# Mutating an antibody Fv against the RelE toxin

The target was RelE, the mRNA-degrading endonuclease of an Actinomycetes RelBE toxin-antitoxin system.

Target sequence: MSESRTSGPYRVVLSSAAVRSLHKVPPRIAEALVTFAFVALADNPQRRGKRLVAEFAGLWSARRGDYRIIYEIDDEVRVVGIVRVAHRSEAYRAP

Starting Fv, numbered sequentially along each chain: VH: QVQLVQSGAEVKKPGSSVKVSCKVSGGTLRREVINWVRQAPGQGLEWMGRIVLSSGSANYAQKFQGRVTITADESTSTAYMELSSLRSEDTAVYYCARGDEMGAFGIWGQGTMVTVSS VL: DIQMTQSPSSLSASVGDRVTITCQASQDMSFSYNWYQHKPGKAPNLLISDVSTLQTGVPSRFSGSGSGTHFTFTISSLQPEDIATYYCQHTRLSPYSTFGQGTKLEIK

Computed backbone of the complex, before any changes:
């Protein structure tokens, strides 16, 4: 069979840091971000976001309104790891 | 139940290469991710690289890029780590470890001592 | 790349003491943080994954906590068998990982 669809959706995994960051956003927003991650990012994480550069190289960012989802992609095992969510004003700040 | 069994200790001369094997038993070959970690005497743990057994895709720590080659033989469920241009500071115990989806190494091989001398 | 700074580099304590080891990441961009115990002549042993998740079979005196870039590992009541070197590890879900330099724990 040379003809199968691209692999199925990516498995989305939340780190404990990502879960804690979701608790810091309004519940309506958190629900929307989780849905976006488990549906849109699972379907096509490369299309739904952009690679980050410089000290954030290797990470990706996807936009949902005023919020950003920061994630990693492991294409070989088809996993999307959600690193954190944040308001756009705080998404890229150093600690 | 996954187990990782490594090849035996080796003594090597400077400038040569060493190839350590890591046989995986009890797991599914298609998704096993095998990492290589070393520890020189008196030093900490140092991640060297990883391989996905089913695809043969490998990634390396920057420090070892160009000197390390990690390969896999899916038919025997075995990963290999080859380190070239050996120096005395490469004397270490070399471990293989299985990484989970979160990147934690829950299962380790027994270690392979590689001594680089004379 | 993310650097892991672990402290202290060595520690001497008495049986029954509370022991705390800290690890600081250079950036809050890591996917997961893990803690390992490593005894001479043995392979490293994963104790805690993802900041605070205790692995099966690991005694409850071991714990982990933290957020952002600052993480702690605690032994609530030190036992003689806890003599080991302890390592924190960050991992990005993509392929790269880094260990802290380790903390050698000895019994007084």
């Amino acid at each position: 069979m040379s003809e199968s669809r691209t692999s199925g959706p990516y498995r989305v995994v939340l780190s404990s840091a990502a879960v804690r960051s979701l608790h810091k956003v309004p519940p309506r927003i958190a629900e929307a971000l989780v849905t976006f991650a488990f549906v849109a990012l699972a379907d096509n994480p490369q299309r739904r976001g952009k690679r980050l550069v410089a000290e954030f190289a290797g990470l990706w960012s996807a936009r949902r309104g005023d919020y950003r989802i920061i994630y990693e992609i492991d294409d070989e095992v088809r996993v999307v790891g959600i690193v954190r969510v944040a308001h756009r004003s705080e998404a890229y700040r150093a600690p | 139940q996954v187990q990782l069994v490594q090849s035996g200790a080796e003594v090597k001369k400077p400038g040569s290469s060493v190839k350590v094997s890591c046989k995986v038993s009890g797991g599914t070959l298609r998704r096993e991710v095998i990492n290589w970690v070393r520890q020189a005497p008196g030093q900490g743990l140092e991640w060297m690289g990883r391989i996905v057994l089913s695809s043969g895709s490998a990634n390396y720590a920057q420090k070892f890029q160009g000197r390390v080659t990690i390969t896999a033989d899916e038919s025997t469920s075995t990963a290999y780590m080859e380190l070239s241009s050996l120096r005395s500071e490469d004397t270490a115990v070399y471990y293989c470890a299985r990484g989970d989806e979160m990147g934690a190494f829950g299962i380790w091989g027994q270690g392979t001592m590689v001594t680089v001398s004379s | 790349d993310i650097q892991m700074t672990q402290s202290p580099s060595s520690l001497s304590a008495s049986v029954g003491d509370r022991v705390t080891i800290t690890c600081q990441a250079s950036q809050d961009m890591s996917f997961s943080y893990n803690w390992y115990q490593h005894k001479p002549g043995k392979a490293p042993n994963l104790l805690i994954s993802d900041v605070s998740t205790l692995q099966t079979g690991v005694p409850s005196r071991f714990s982990g906590s933290g957020s952002g870039t600052h993480f702690t590992f605690t032994i609530s009541s030190l036992q003689p068998e806890d003599i080991a070197t302890y390592y924190c590890q960050h991992t990005r879900l993509s392929p790269y990982s880094t260990f802290g330099q380790g903390t050698k724990l000895e019994i007084k």

The structures and binding changes were all computed rather than measured, and reflect how a predictive model judged each variant's interface.

## Trial 1: VL M29E

M29E, in CDR-L1, was predicted to bind more weakly than the starting design, which remained the template. The methionine had rested against RelE F56 and L59, and the glutamate variant could not be placed reliably. A charge is probably a poor partner for two hydrophobic side chains.

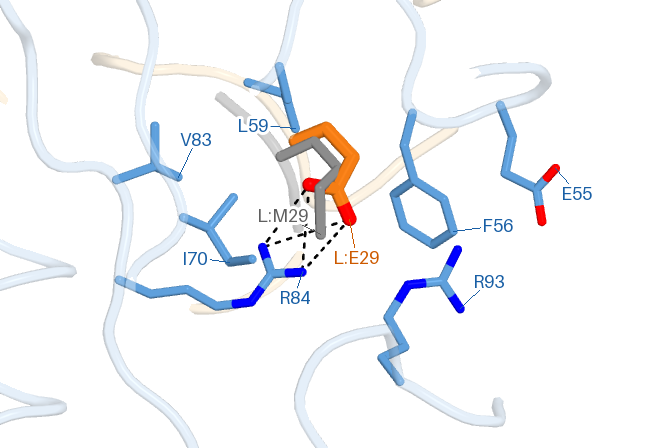
VL M29E near RelE F56 and L59, with the old side chain gray, the new one orange and target residues blue. Dashes in these pictures mark polar contacts in a single prediction; the text counts only contacts that most of the models share.

## Trial 2: VL R92W

With R92W in CDR-L3, predicted affinity was far lower, and the mutation was dropped. The arginine had formed a salt bridge with RelE E72 and hydrogen bonds to the backbone of A57 and G58. No dependable structure emerged for tryptophan, which is bulky and cannot supply the positive charge.

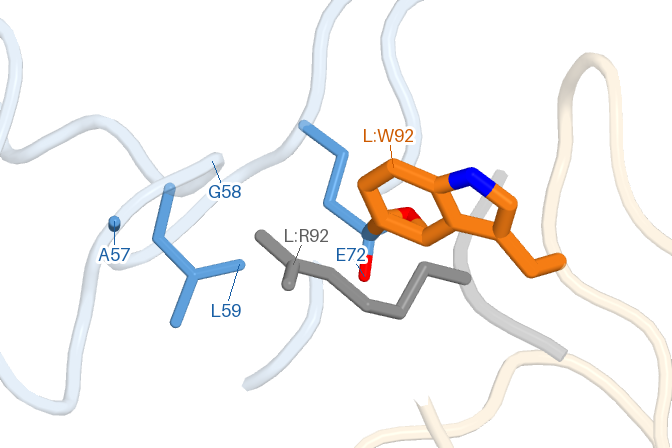
VL R92W with RelE A57, G58 and E72.

## Trial 3: VL F31E

F31E, in CDR-L1, was predicted to destabilize the complex severely and was discarded. The phenyl ring had lain across RelE V13, L14, S15 and G81. The variant's binding mode was uncertain, but trading a broad nonpolar face for a carboxylate would plausibly spoil that fit.

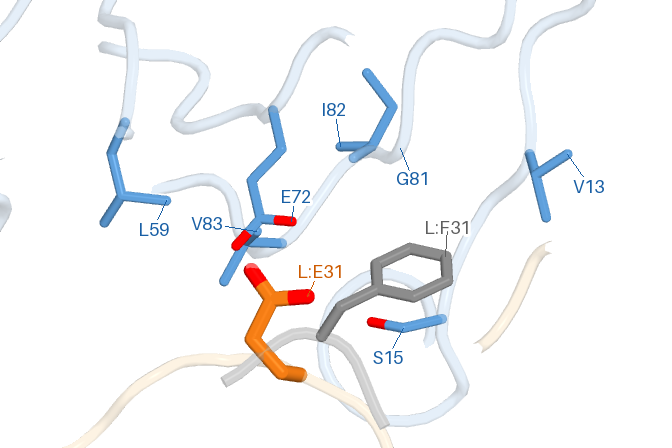
VL F31E, overlaid on the earlier design's pose, with RelE V13, S15 and G81.

## Trial 4: VL P95M

The CDR-L3 mutation P95M was predicted to bind much more tightly and became the template. Proline had made no consistent contact, whereas methionine packed against RelE I73 and D74.

Nearby, VL S94 gained a hydrogen bond to D74. Backbone hydrogen bonds from VL L93 and S94 to E72 disappeared, as did the bond from VL R92 to A57. Removing the rigid proline may have let the loop settle differently while adding useful packing.

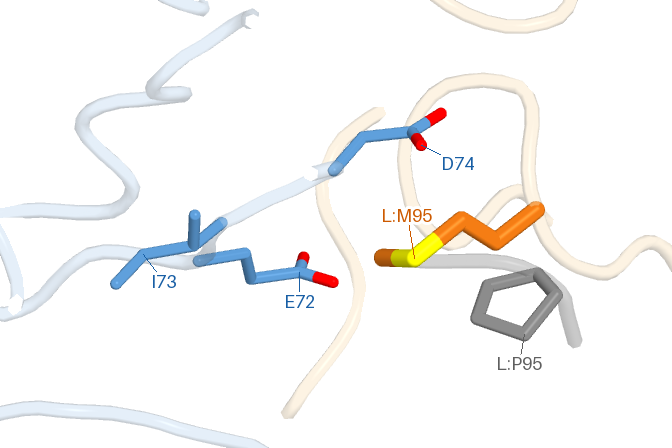
VL P95M with RelE E72, I73 and D74.

## Trial 5: VL F31Y

F31Y was expected to reduce affinity, so phenylalanine stayed. Tyrosine covered the same RelE patch and added hydrogen bonds to E72 and the G81 backbone. Among other shifts, however, VL M95 lost its packing on I73. The extra hydroxyl may have disturbed the fit, a reminder that added hydrogen bonds need not pay off.

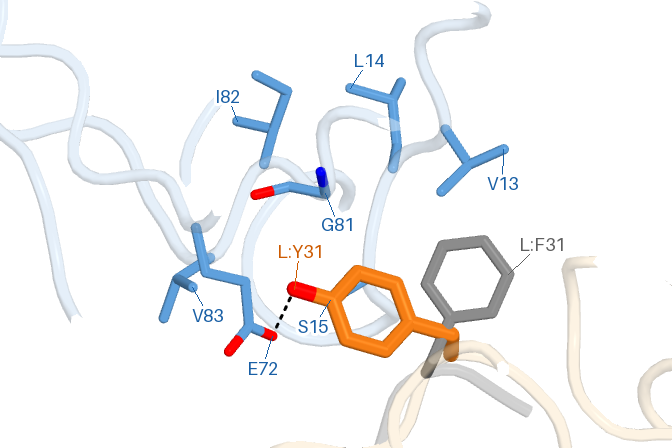
VL F31Y with RelE V13, E72 and G81, the old binder overlaid on the new pose.

## Trial 6: VL R92V

Predicted affinity was lower for R92V, which was set aside. Arginine had both packed against RelE E72 and paired with its charge, while the short valine only grazed it. Reach and charge both seemed to matter here.

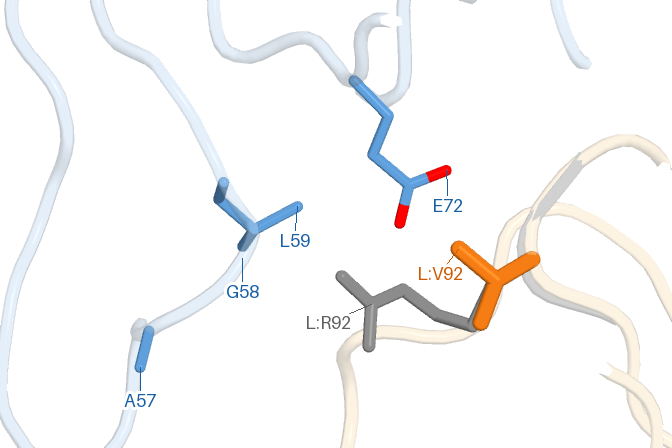
VL R92V with RelE G58, L59 and E72.

## Trial 7: VL R92Y

R92Y was predicted to bind more weakly, leaving the template unchanged. Tyrosine reached RelE E72, packing against it and forming a hydrogen bond, but the salt bridge was gone. Although a few contacts appeared elsewhere, VL L93 lost V79 and VL M95 lost I73. A neutral donor apparently could not replace arginine.

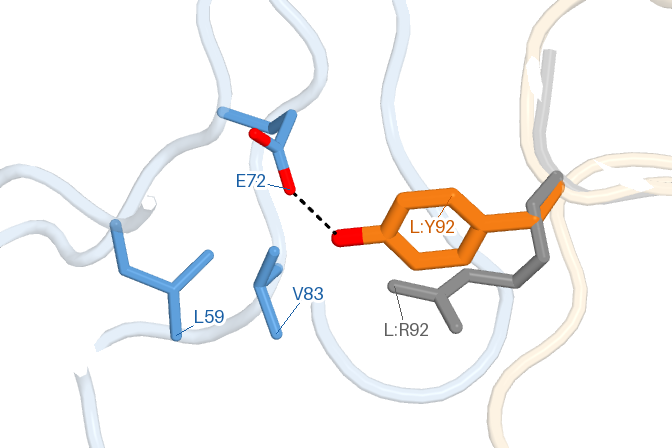
VL R92Y with RelE L59, E72 and V83, the old binder overlaid on the new pose.

## Trial 8: VL F31N, V51Q and M95R

Together, F31N, V51Q and M95R were expected to reduce affinity sharply, and none was kept. Asparagine gave up the ring's packing and merely brushed RelE S15. Position 51, in CDR-L2, hardly reached S16 before or after. Arginine at 95 kept contact with D74 but not I73, and VH R50 lost its salt bridge to D74. Any of these losses could have contributed.

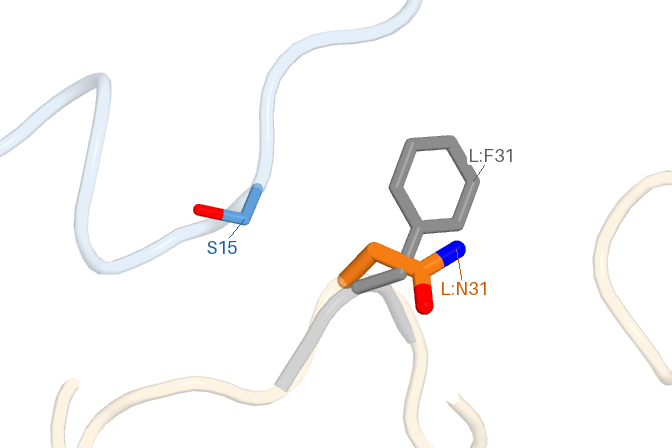
VL F31N with RelE S15, the old binder overlaid on the new pose.

## Trial 9: VH E101Y

E101Y, in CDR-H3, left predicted affinity about the same and was not adopted. Tyrosine gave up the glutamate's salt bridge to RelE R11, kept its packing on R11 and V13, and added V79. The broader packing may have offset the lost charge pair.

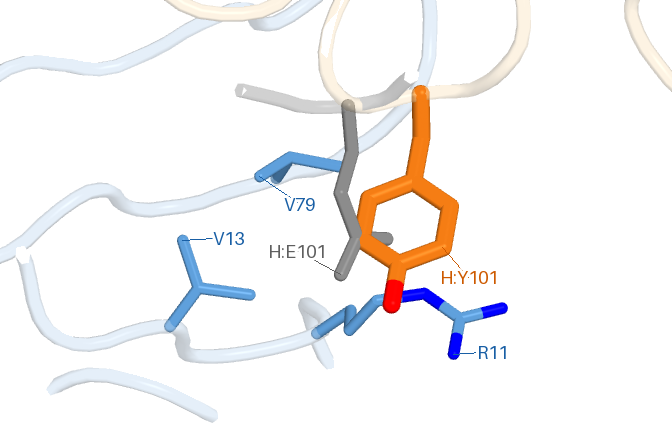
VH E101Y with RelE R11, V13 and V79.

## Trial 10: VL F31I, D50Y and R92Y

The combination of F31I, D50Y and R92Y was predicted to bind far more weakly and was rejected. It replaced the ring on RelE V13, the CDR-L2 aspartate that hydrogen-bonded to S16, and the arginine paired with E72. The new arrangement could not be modelled with confidence. R92Y had been unfavorable alone, but each mutation's share here was unknown.

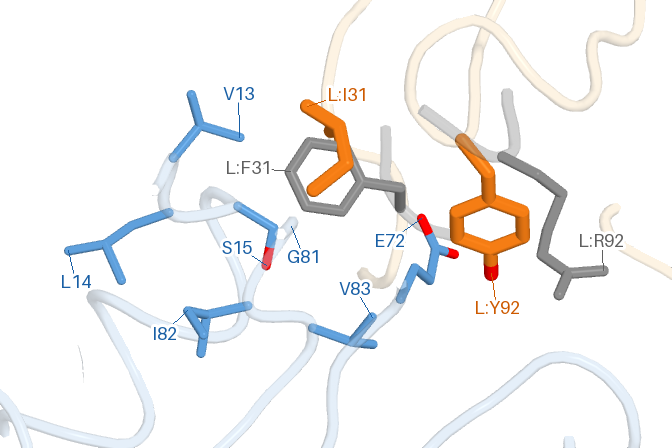
VL F31I and R92Y with RelE V13, S15, E72 and G81.

## Trial 11: VL L93G

L93G, in CDR-L3, was predicted to destabilize the complex greatly, so leucine was retained. It had nestled against RelE E72, V79 and G81, all strand residues. The glycine variant lacked a reliable placement. Removing the side chain probably left a gap and loosened the loop.

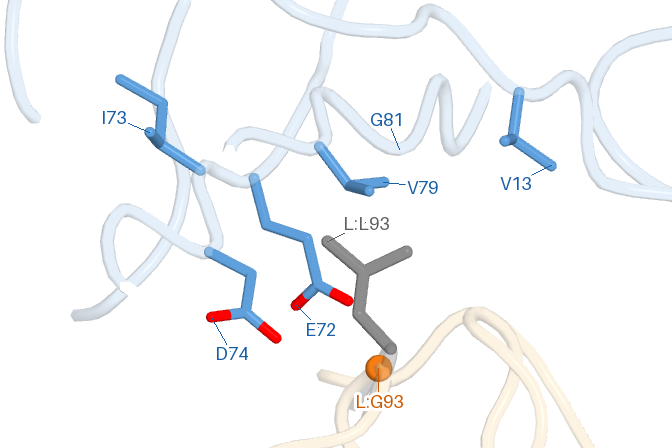
VL L93G with RelE E72, V79 and G81.

## Trial 12: VH R50H

Predicted affinity was much lower with R50H in CDR-H2, and the template stood. The arginine had formed a salt bridge with RelE D74. Histidine is shorter and mostly neutral, so it probably could not sustain that pairing, though the prediction gave no trustworthy structure to check.

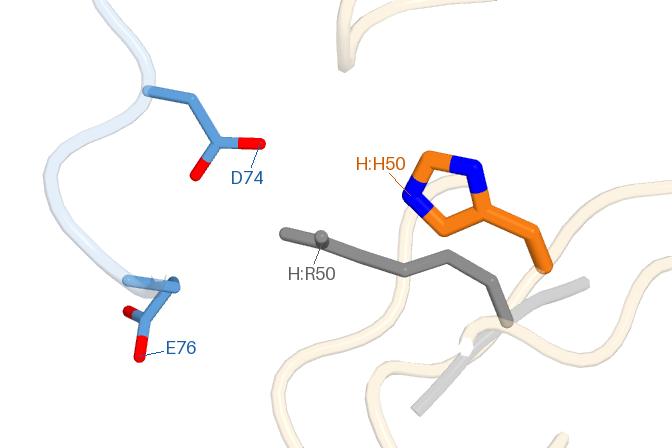
VH R50H with RelE D74 and E76.

## Trial 13: VH M102R

M102R, in CDR-H3, was expected to enhance affinity and joined the template. Methionine had made only glancing contact with RelE L14 and S15, while arginine hydrogen-bonded to the L14 backbone. Its long, donor-tipped side chain seemed to make better use of this position.

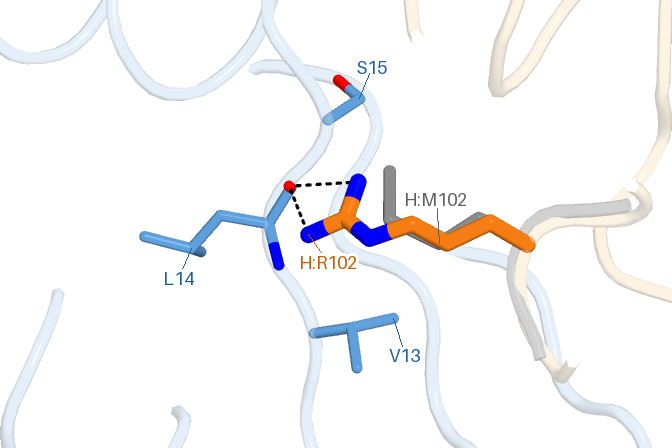
VH M102R with RelE V13, L14 and S15.

## Trial 14: VL S94D

The CDR-L3 mutation S94D was predicted to bind much more weakly and went no further. Serine had hydrogen-bonded to RelE D74. The variant's placement was unresolved, but aspartate would replace a donor with a negative charge facing another, making repulsion a likely cause.

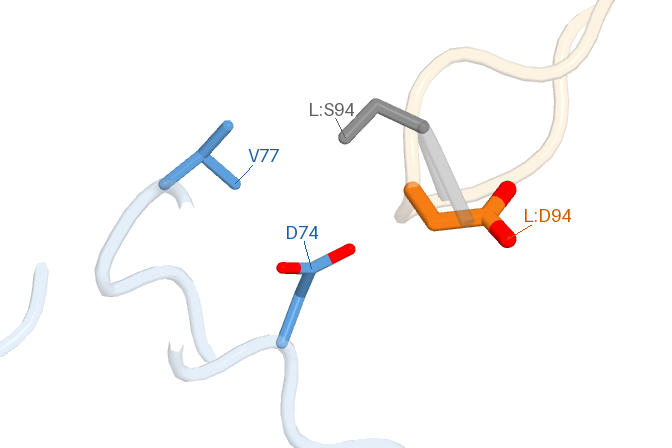
VL S94D with RelE D74 and V77.

## Trial 15: VH S55T

S55T, in CDR-H2, made little difference to predicted affinity, and serine stayed. Both residues hydrogen-bonded to RelE E76, suggesting that the added methyl group was simply tolerated. A backbone hydrogen bond from VL D28 to R84 also appeared, without evident benefit.

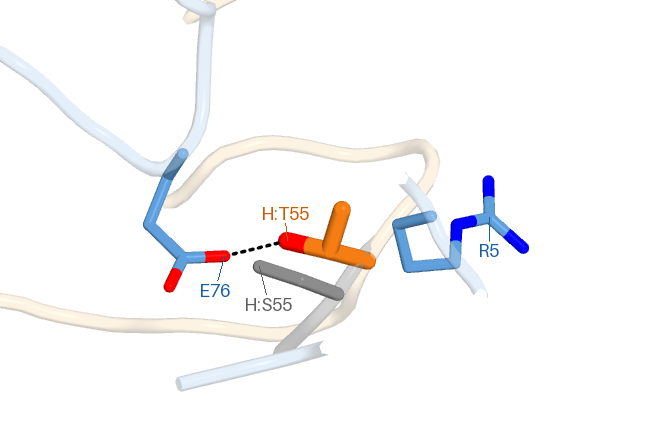
VH S55T with RelE R5 and E76.

## Trial 16: VH S57T with VL D28T and M29V

VH S57T, VL D28T and VL M29V were jointly predicted to stabilize the complex, and all three entered the template. In CDR-H2, T57 kept the serine's packing on RelE E76 and added a hydrogen bond to it. In CDR-L1, T28 still lay against RelE P95, and V29 preserved the hydrophobic contact with F56 and L59. The new bond was one plausible contributor, but no mutation was tested alone.

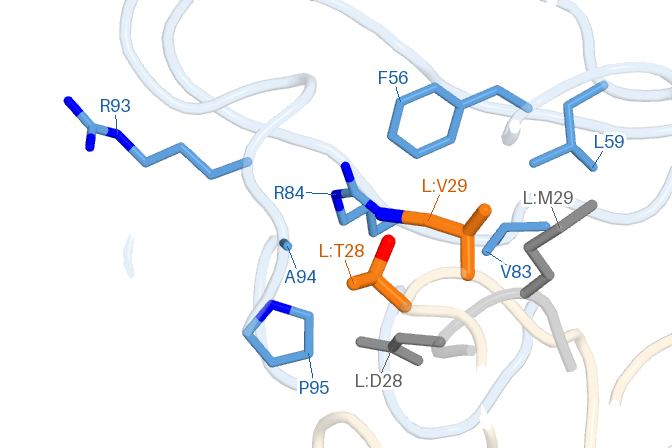
VL M29V and D28T with RelE F56, L59 and P95.

## Trial 17: VL D50S

D50S was expected to reduce affinity and was left out. In this template the aspartate only skimmed RelE S16, as did the serine, and VH R31 gained packing on R78. These contacts did not explain the decline.

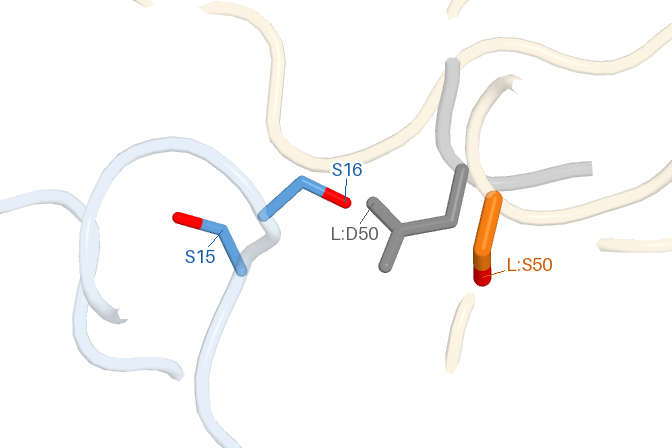
VL D50S with RelE S15 and S16.

## Trial 18: VL T28S

With T28S, predicted affinity was essentially unchanged, so threonine remained. Serine still packed on RelE P95 and gained a backbone hydrogen bond to R84, while VL L93 regained one to E72 and VH R31 met R78. The threonine methyl group appeared dispensable.

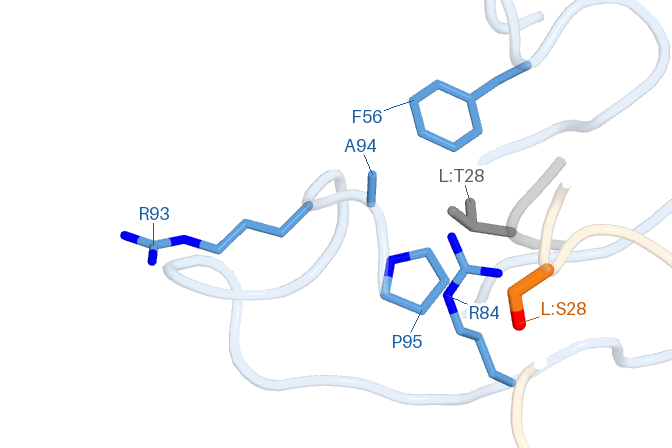
VL T28S with RelE R84 and P95.

## The resulting design

The best design carried VH S57T and M102R with VL D28T, M29V and P95M. It was predicted to bind much more tightly than the starting Fv, with a confidently modelled interface.

Final sequences: VH: QVQLVQSGAEVKKPGSSVKVSCKVSGGTLRREVINWVRQAPGQGLEWMGRIVLSSGTANYAQKFQGRVTITADESTSTAYMELSSLRSEDTAVYYCARGDERGAFGIWGQGTMVTVSS VL: DIQMTQSPSSLSASVGDRVTITCQASQTVSFSYNWYQHKPGKAPNLLISDVSTLQTGVPSRFSGSGSGTHFTFTISSLQPEDIATYYCQHTRLSMYSTFGQGTKLEIK

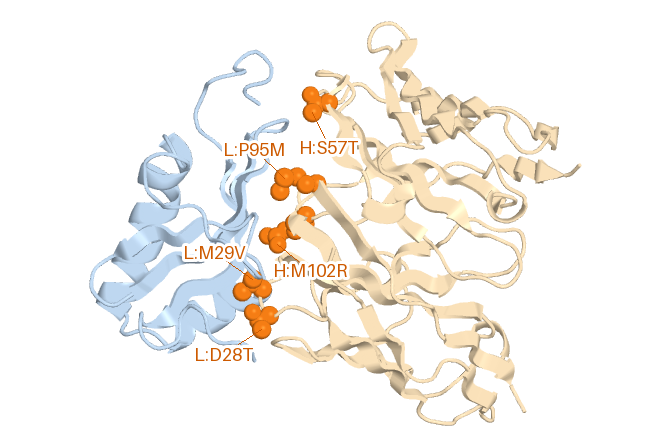
The final complex, with RelE pale blue, the Fv pale orange and side chains that differ from the start as orange spheres.

## What RelE wants from a binder

The predictions favored arginines facing RelE's acidic strand residues, with VL R92 on E72 and VH R50 on D74. Small hydroxyl side chains suited the neighboring sites: VL S94 at D74, and VH S55 and T57 at E76. Arginine at VH 102 was preferred to methionine and reached the L14 backbone.

They also favored nonpolar packing, with VL F31 across V13 and G81, VL L93 on V79, VL M95 against I73, and methionine or valine at VL 29 on F56 and L59. There was some latitude at VH 101 (glutamate or tyrosine) and at VH 55 and VL 28 (serine or threonine).

The changes to avoid, by these predictions, were acidic residues at VL 29, 31 or 94, replacement of the arginines at VL 92 or VH 50, and removal of the VL L93 side chain. Aspartate was preferred to serine at VL 50, and at VL 31 even tyrosine fell short of phenylalanine.